# Reviewing minibinder mutations against RWD domain-containing protein 4

The site on RWD domain-containing protein 4 (isoform X5, from Euteleostomi) poses a mixed chemical problem. Its helices present nonpolar and aromatic side chains alongside acidic ones, so a binder has to cover greasy surface without stranding charged groups away from water.

Target sequence: MSANEDQEMELEALRSIYEGDESFRELSPVSFQYRIGENGDPKAFLIEISWTETYPQTPPIISMNAFFNNTISSAVKQSILAKLQEAVEVNLGTAMTYTLFEYAKDNKDQFMENHQPVNSTIPISSIISVETPNTAPSSKKKEKKEQLSKAQKRKLADKTVKQNWL

Starting minibinder, 89 residues: SVLEEIRELARRARETAPRSPEEAREWMRRQQRGLKRLFRKAKRSRELYRELLKAARQIRRIGMFVKRQYGGEPKFEVEAEVERLLAAQ

In silico complex, binder last:
């Protein structure tokens, strides 16, 4: 493990902050997992964050490849990872692992809003009331405007993060 | 009990670790105030001083990270005083 003073300080902080928290797991001195949501929660997911040699000056590696996430679609995983990567860009140069886990924890419902549980049981009376499978895929038309708006909001958040550093 | 209050302070300090400079200033102020209050309540008890020292050390570790990350000048007066009192025995 690289002896990075920033990484050593952040590691000690993570161990202190997450002491006794069963959702947190230290895989190694540079690799950590956090379960967002309780065990058995159909919207629970696991985030793994691993530090690169020059972290936090360079981005960490964020993964959802753990088997715990096996029922989550690739599209939902990529959406979550994209949101986390935006937060990484705002926090480059600073210890961010606690911030990233808490960001995901605060936004669980938004992150998982498009997740479809594998075994969704509908009562028979509800099935009879639903005449047709509504077109869950009414054709998707993506507007790039929203992505640009998120980039503008990111620059605003960067200003806010800079103000918060005071 | 005072013992339970000390443990609760430590637990809340961990659960509310700050994520911004604004939160950091408030968090530090809150921890300092809580530690000073419990220090006054713990007088005459070495067991309570030992537990308070444990909590204060955990708060200091988070506080040093907070200083590195968000700036400020955290003070660890209760830790230092409790260490001095325990060592005087």
């Amino acid at each position: 493990m690289s002896a990075n003073e920033d990484q050593e300080m952040e590691l000690e902080a993570l161990r202190s902050i997450y002491e006794g928290d069963e959702s947190f797991r230290e895989l190694s001195p540079v690799s950590f997992q956090y379960r967002i949501g309780e065990n058995g929660d159909p919207k629970a997911f696991l985030i793994e964050i691993s530090w690169t040699e020059t972290y936090p000056q360079t981005p960490p590696i964020i993964s959802m490849n753990a088997f715990f996430n096996n029922t989550i679609s690739s599209a939902v995983k990529q959406s979550i990872l994209a949101k986390l990567q935006e937060a990484v860009e705002v926090n480059l140069g600073t210890a961010m692992t606690y911030t990233l886990f808490e960001y995901a924890k605060d936004n669980k419902d938004q992150f998982m809003e498009n997740h479809q549980p594998v075994n969704s049981t509908i009562p028979i009376s509800s099935i009879i009331s639903v005449e047709t499978p509504n077109t869950a895929p009414s054709s998707k038309k993506k507007e790039k405007k929203e992505q640009l708006s998120k980039a503008q909001k990111r620059k605003l958040a960067d200003k806010t993060v800079k103000q918060n550093w005071l | 009990s005072v013992l339970e209050e000390i443990r609760e302070l430590a637990r809340r300090a961990r659960e509310t670790a700050p994520r911004s400079p604004e939160e950091a200033r408030e968090w530090m102020r809150r921890q300092q105030r809580g530690l000073k209050r419990l220090f006054r309540k713990a007088k005459r008890s070495r067991e309570l001083y030992r537990e308070l020292l444990k909590a204060a050390r955990q708060i200091r570790r988070i506080g040093m990270f907070v200083k590195r990350q968000y700036g400020g000048e955290p003070k660890f007066e209760v830790e230092a005083e409790v260490e001095r009192l325990l060592a005087a025995q």

All structures and binding effects here are computed, and none has been measured. Each step mutates the best design so far, the incumbent, and is compared with it.

## Step 1: A17I/I62V

Binder A17, in a loop, lies against target I17 and Y98 and hydrogen-bonds to Y98 through its backbone. Binder I62, in helix 3, rests on target S16 and I17. Enlarging the first and trimming the second is predicted to be deleterious. No reliable binding geometry emerges, and the effects of the two mutations cannot be separated.

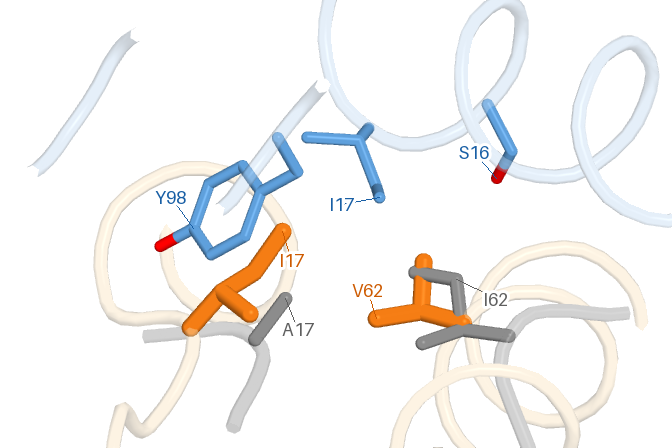
A17I/I62V near target S16, I17 and Y98, with old side chains in gray, new ones in orange and target residues in blue. Here and below, any dashes link polar atoms that lie close in one sampled model; some don't hold up in repeat predictions, and the text doesn't count them.

## Step 2: P21K

Binder P21, in helix 2, has no persistent contact with the target. With lysine there, the design is predicted to bind worse, and its placement becomes uncertain. The contacts do not explain why.

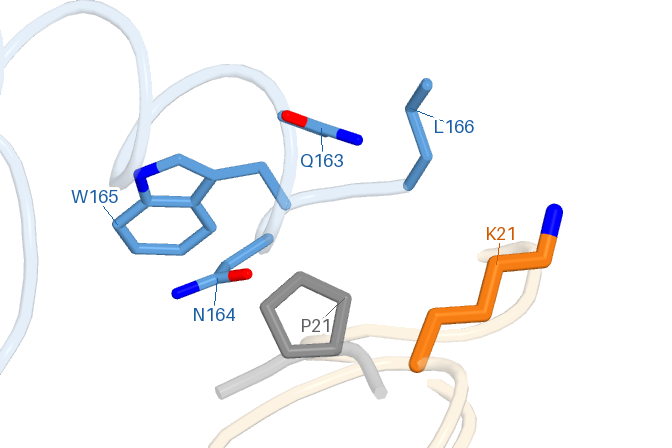
P21K overlaid on the incumbent's pose, with target Q163, N164, W165 and L166.

## Step 3: A17L/P21K

The same lysine now comes with leucine in place of binder A17, the loop's contact with target I17 and Y98. The pair is predicted to be neutral, and the start remains the incumbent.

Leucine touches both target residues but lacks the backbone hydrogen bond, while the lysine finds no lasting partner. As the binder shifts, its R19 loses packing against target E102 and its F65 leaves target E10. Added nonpolar surface may offset these losses.

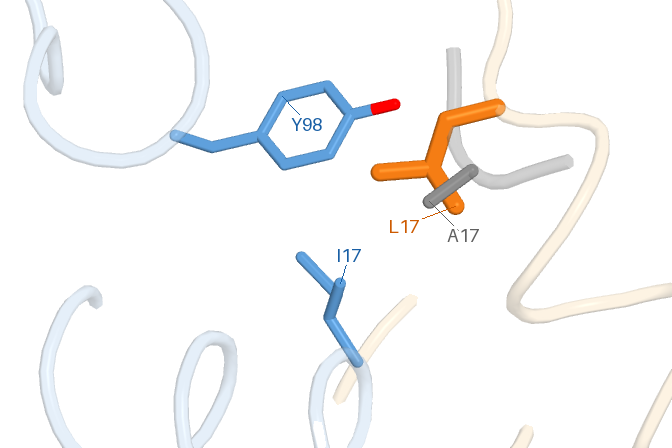
The A17L mutation beside target I17 and Y98.

## Step 4: F65M

Methionine replaces binder F65, whose ring extends from helix 3 to target M9, E10, A13 and A95. The modelled interface deteriorates, leaving no dependable docking arrangement. A flexible chain, though still hydrophobic, probably covers this patch less well than a flat ring.

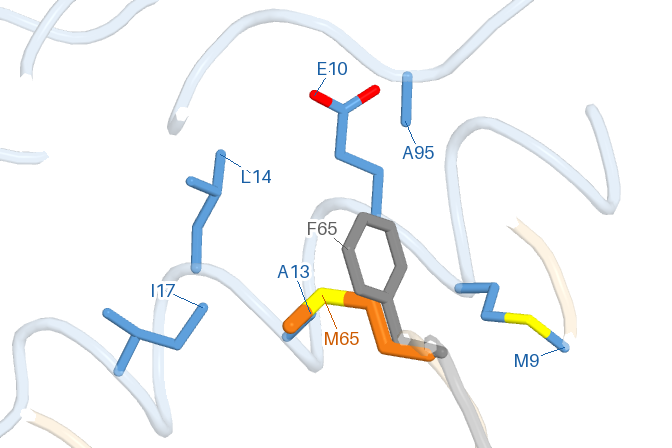
F65M superimposed on the incumbent's pose, among target M9, E10, A13 and A95.

## Step 5: A17L

Binder A17, which sits against target I17 and Y98, becomes leucine with no accompanying mutation. Predicted binding is about the same, so the mutation is not kept.

The binder again shifts, keeping those nonpolar contacts but losing the backbone hydrogen bond and the packing on target E102 and E10. Its F65 also gains target I17 and Y98, in what looks like an even trade. Comparison with step 3 suggests that P21K costs little alongside leucine, for reasons that remain unclear.

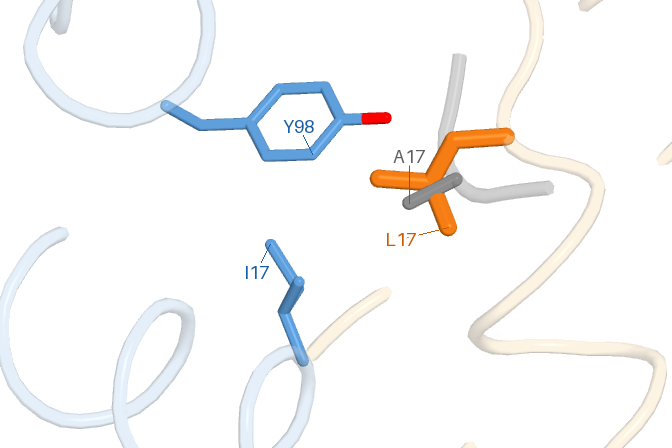
A17L with target I17 and Y98.

## Step 6: Q69F

Binder Q69, in helix 3, touches target A95 and hydrogen-bonds to its backbone. The phenylalanine variant is inferior by the score and cannot be placed with confidence. Its ring is unable to make that hydrogen bond, a plausible source of the penalty.

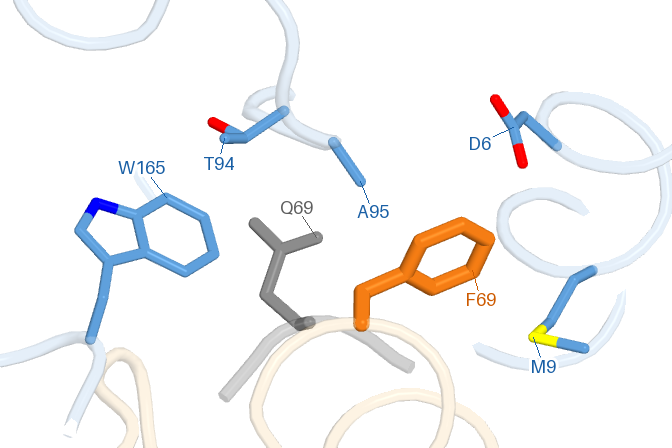
Q69F laid onto the incumbent's pose, near target D6, M9, T94 and A95.

## Step 7: F65N/Q69F

This step pairs Q69F with asparagine at binder 65, changing both residues that touch target A95. The modelled interaction gets weaker, with no well-defined complex. Removing the ring over target M9 and A13 and the amide that bonds to A95 could each contribute.

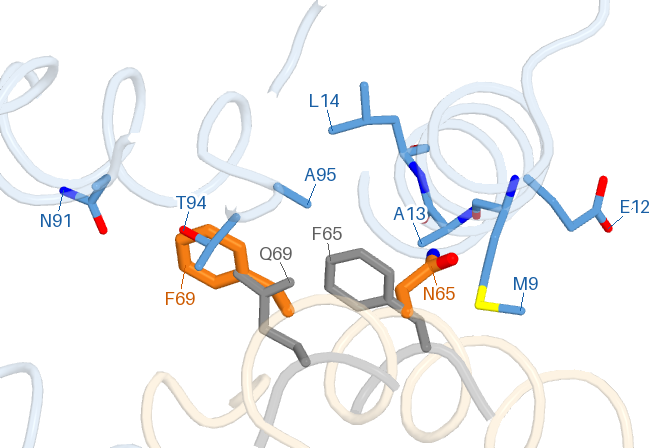
F65N/Q69F overlaid on the incumbent's pose, with target M9, A13, T94 and A95.

## Step 8: R61Y

Tyrosine replaces binder R61, a helix 3 residue that only grazes target E12 and S16. The mutation is predicted to be deleterious, and the new contacts are uncertain. Losing a positive charge near target E12 may matter, although such light contact is thin evidence.

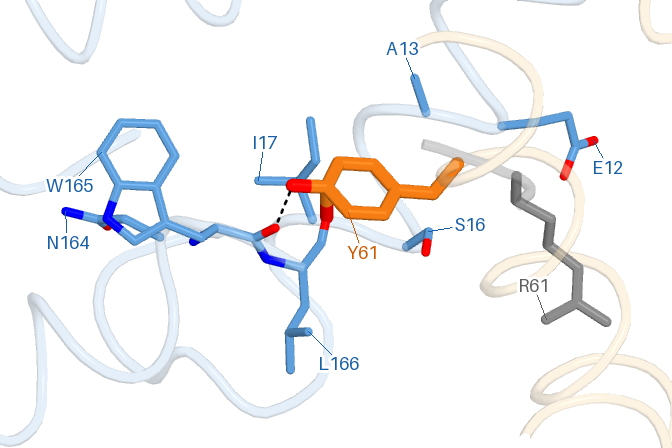
R61Y alongside target E12, A13, S16 and I17.

## Step 9: Q69M

Binder Q69, the hydrogen-bond partner of target A95, becomes methionine. This variant is predicted to bind worse and has no trustworthy pose. Since methionine is close to glutamine in size, the missing amide is a likelier explanation than bulk for both this result and Q69F.

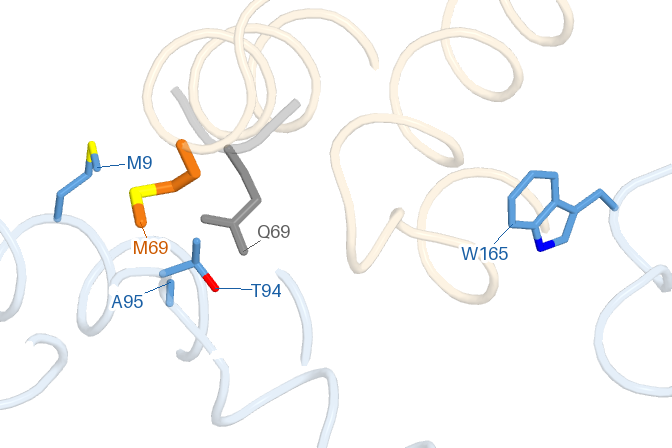
Q69M near target M9, T94 and A95.

## Step 10: P21S

Serine takes the place of binder P21, which lacks a regular partner on the target. The modelled interface deteriorates and the binding mode is unresolved. Proline may help shape the neighbouring loop, but the neutral A17L/P21K pair shows that it is not always needed.

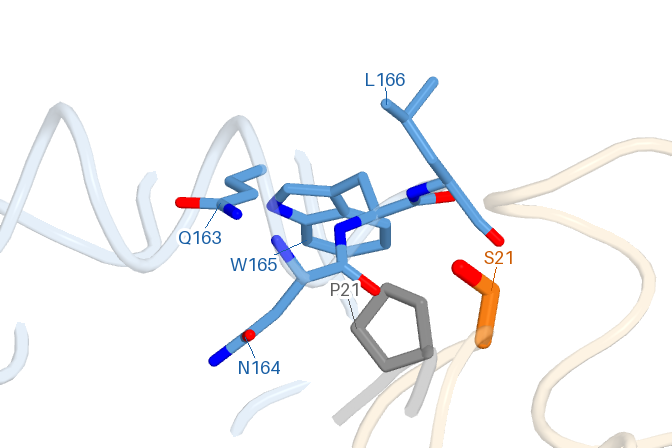
P21S superimposed on the incumbent's pose, with target Q163 through L166.

## Step 11: F65W

Tryptophan replaces binder F65 over target M9, E10, A13 and A95. The design is predicted to bind far better and becomes the incumbent.

In an adjusted pose, the indole lies against target A13, A95 and Y98 and hydrogen-bonds to the A95 backbone. Tryptophan probably suits this spot because it combines a broad aromatic face with an NH donor. Phenylalanine offers only a ring, asparagine only a polar group, and methionine neither.

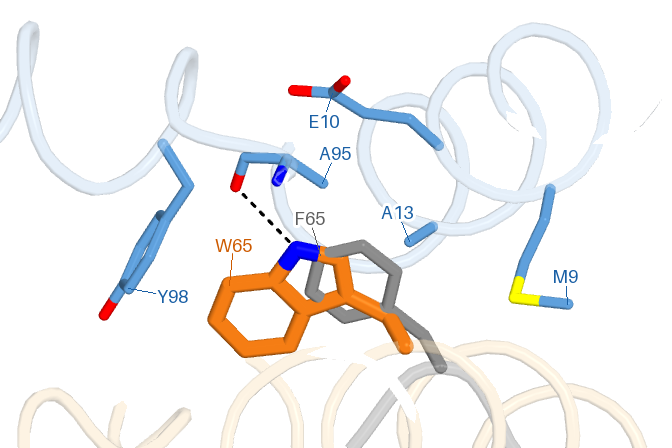
F65W among target M9, E10, A13, A95 and Y98.

## Step 12: Y49L/K54R

Binder Y49 and K54, both in helix 3 and neither in sustained contact with the target, become leucine and arginine. The pair is predicted to be beneficial and is carried forward with F65W.

The binder repositions and its R54 forms a salt bridge with target E19, while its L49 stays out of regular contact. Arginine's longer reach may account for the gain, but neither mutation is tested alone.

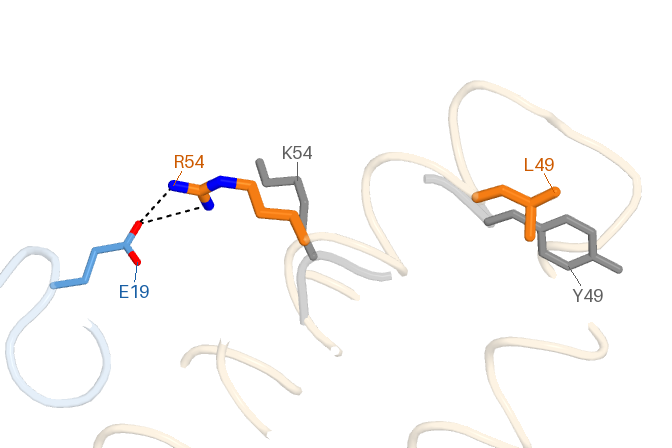
Y49L/K54R shown with target E19.

## Step 13: R19K

In the incumbent, binder loop residue R19 leans on target Y98 and E102 and forms salt bridges with E102 and D106. With lysine substituted, the modelled interaction gets stronger, and R19K joins the incumbent.

Lysine keeps both salt bridges and the packing against target E102, but releases Y98 as the pose changes. Its smaller charged group may fit the acidic pair more easily, though the contacts alone do not explain the gain.

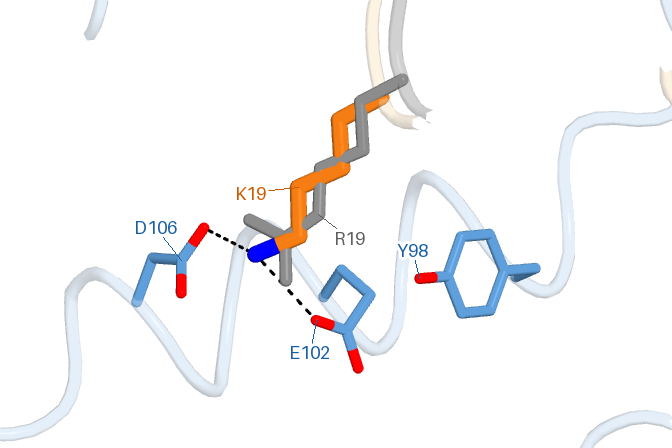
R19K beside target Y98, E102 and D106.

## Step 14: I62M

Binder I62, seated on target S16 and I17, becomes methionine. The variant is far inferior by the score, with no credible docking geometry. Isoleucine's particular branched shape may matter here. That would fit step 1, although the shorter valine is never tested alone.

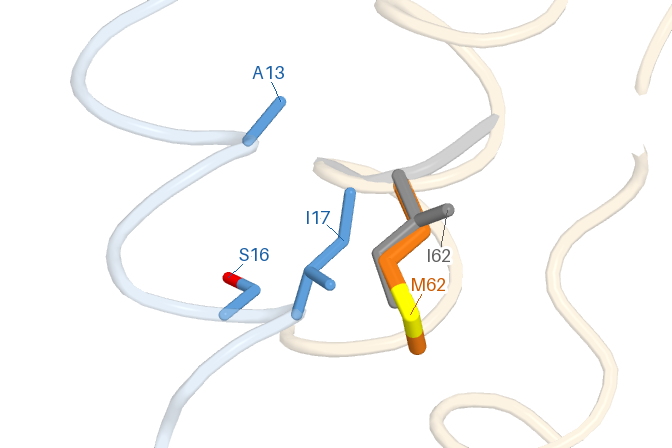
I62M laid onto the incumbent's pose, near target A13, S16 and I17.

## Step 15: Q58R

Arginine replaces binder Q58, a helix 3 residue that contacts target S16 and hydrogen-bonds to target E19. The modelled interface deteriorates sharply, and the binder's position is left in doubt. Although its charge complements the glutamate, arginine may be too long here or may compete with binder R54.

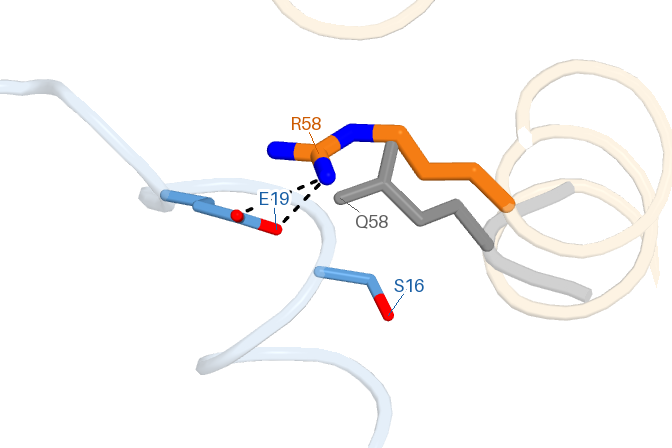
Q58R next to target S16 and E19.

## Step 16: P18F/Q69H

Binder loop residue P18, which just brushes target Y98, becomes phenylalanine, while histidine replaces binder Q69 at the target A95 backbone. Together they are predicted to be strongly deleterious, and no contacts can be assigned reliably. A looser loop or a misaligned hydrogen bond could be responsible, but the pair does not distinguish them.

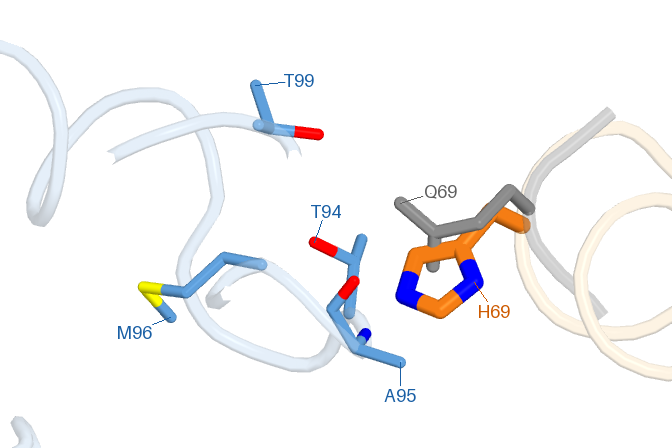
Q69H overlaid on the incumbent's pose, with target T94, A95, M96 and T99.

## Step 17: R14K

Binder R14, in helix 1, lies across target S16 and I17 and hydrogen-bonds to the backbone of target E19. The lysine variant is predicted to bind far worse and lacks a convincing bound arrangement. Charge is conserved, so arginine's reach and flat hydrogen-bonding group are probably what count.

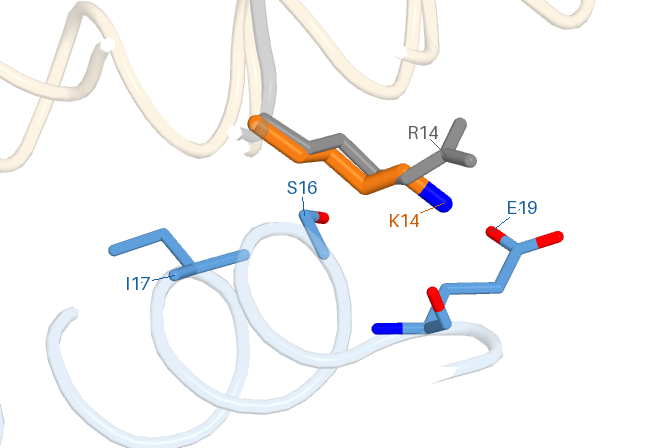
R14K superimposed on the incumbent's pose, beside target S16, I17 and E19.

## The final design: R19K/Y49L/K54R/F65W

The best design is the incumbent from step 13. It is predicted to bind far better than the start, and its interface is modelled with confidence.

Final sequence: SVLEEIRELARRARETAPKSPEEAREWMRRQQRGLKRLFRKAKRSRELLRELLRAARQIRRIGMWVKRQYGGEPKFEVEAEVERLLAAQ

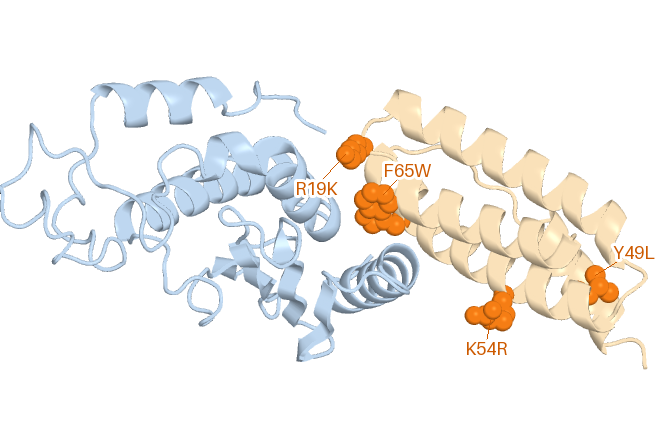
The whole final complex, with the target in pale blue, the binder in pale orange and side chains that differ from the start as orange spheres.

## What this target wants from a binder

The predictions favor a nonpolar centre secured by backbone hydrogen bonds. The clearest preference is tryptophan at binder 65, covering target A13 and Y98 and bonding to the A95 backbone, with glutamine at binder 69 engaging that same residue. Around target S16, I17 and E19, they favor arginine at binder 14, glutamine at 58 and isoleucine at 62. Binder 17 accepts alanine or leucine against target I17 and Y98.

At the acidic edges, the models favor carefully placed positive charge. Binder K19 pairs with target E102 and D106, binder R68 pairs with target D6, and binder R61 lies against target E12. Binder M64 and R68 also cover target M9, and R68 bonds to the target G93 backbone, though neither position is varied. Y49L/K54R is favored as a pair, but its salt bridge is not among the final design's contacts.

The predictions argue against methionine at binder 62 or 65, nonpolar replacements at 69, tyrosine at 61, arginine at 58 and replacing P21 on its own. They also treat arginine and lysine as distinct choices, favoring lysine at binder 19 and strongly preferring arginine at binder 14.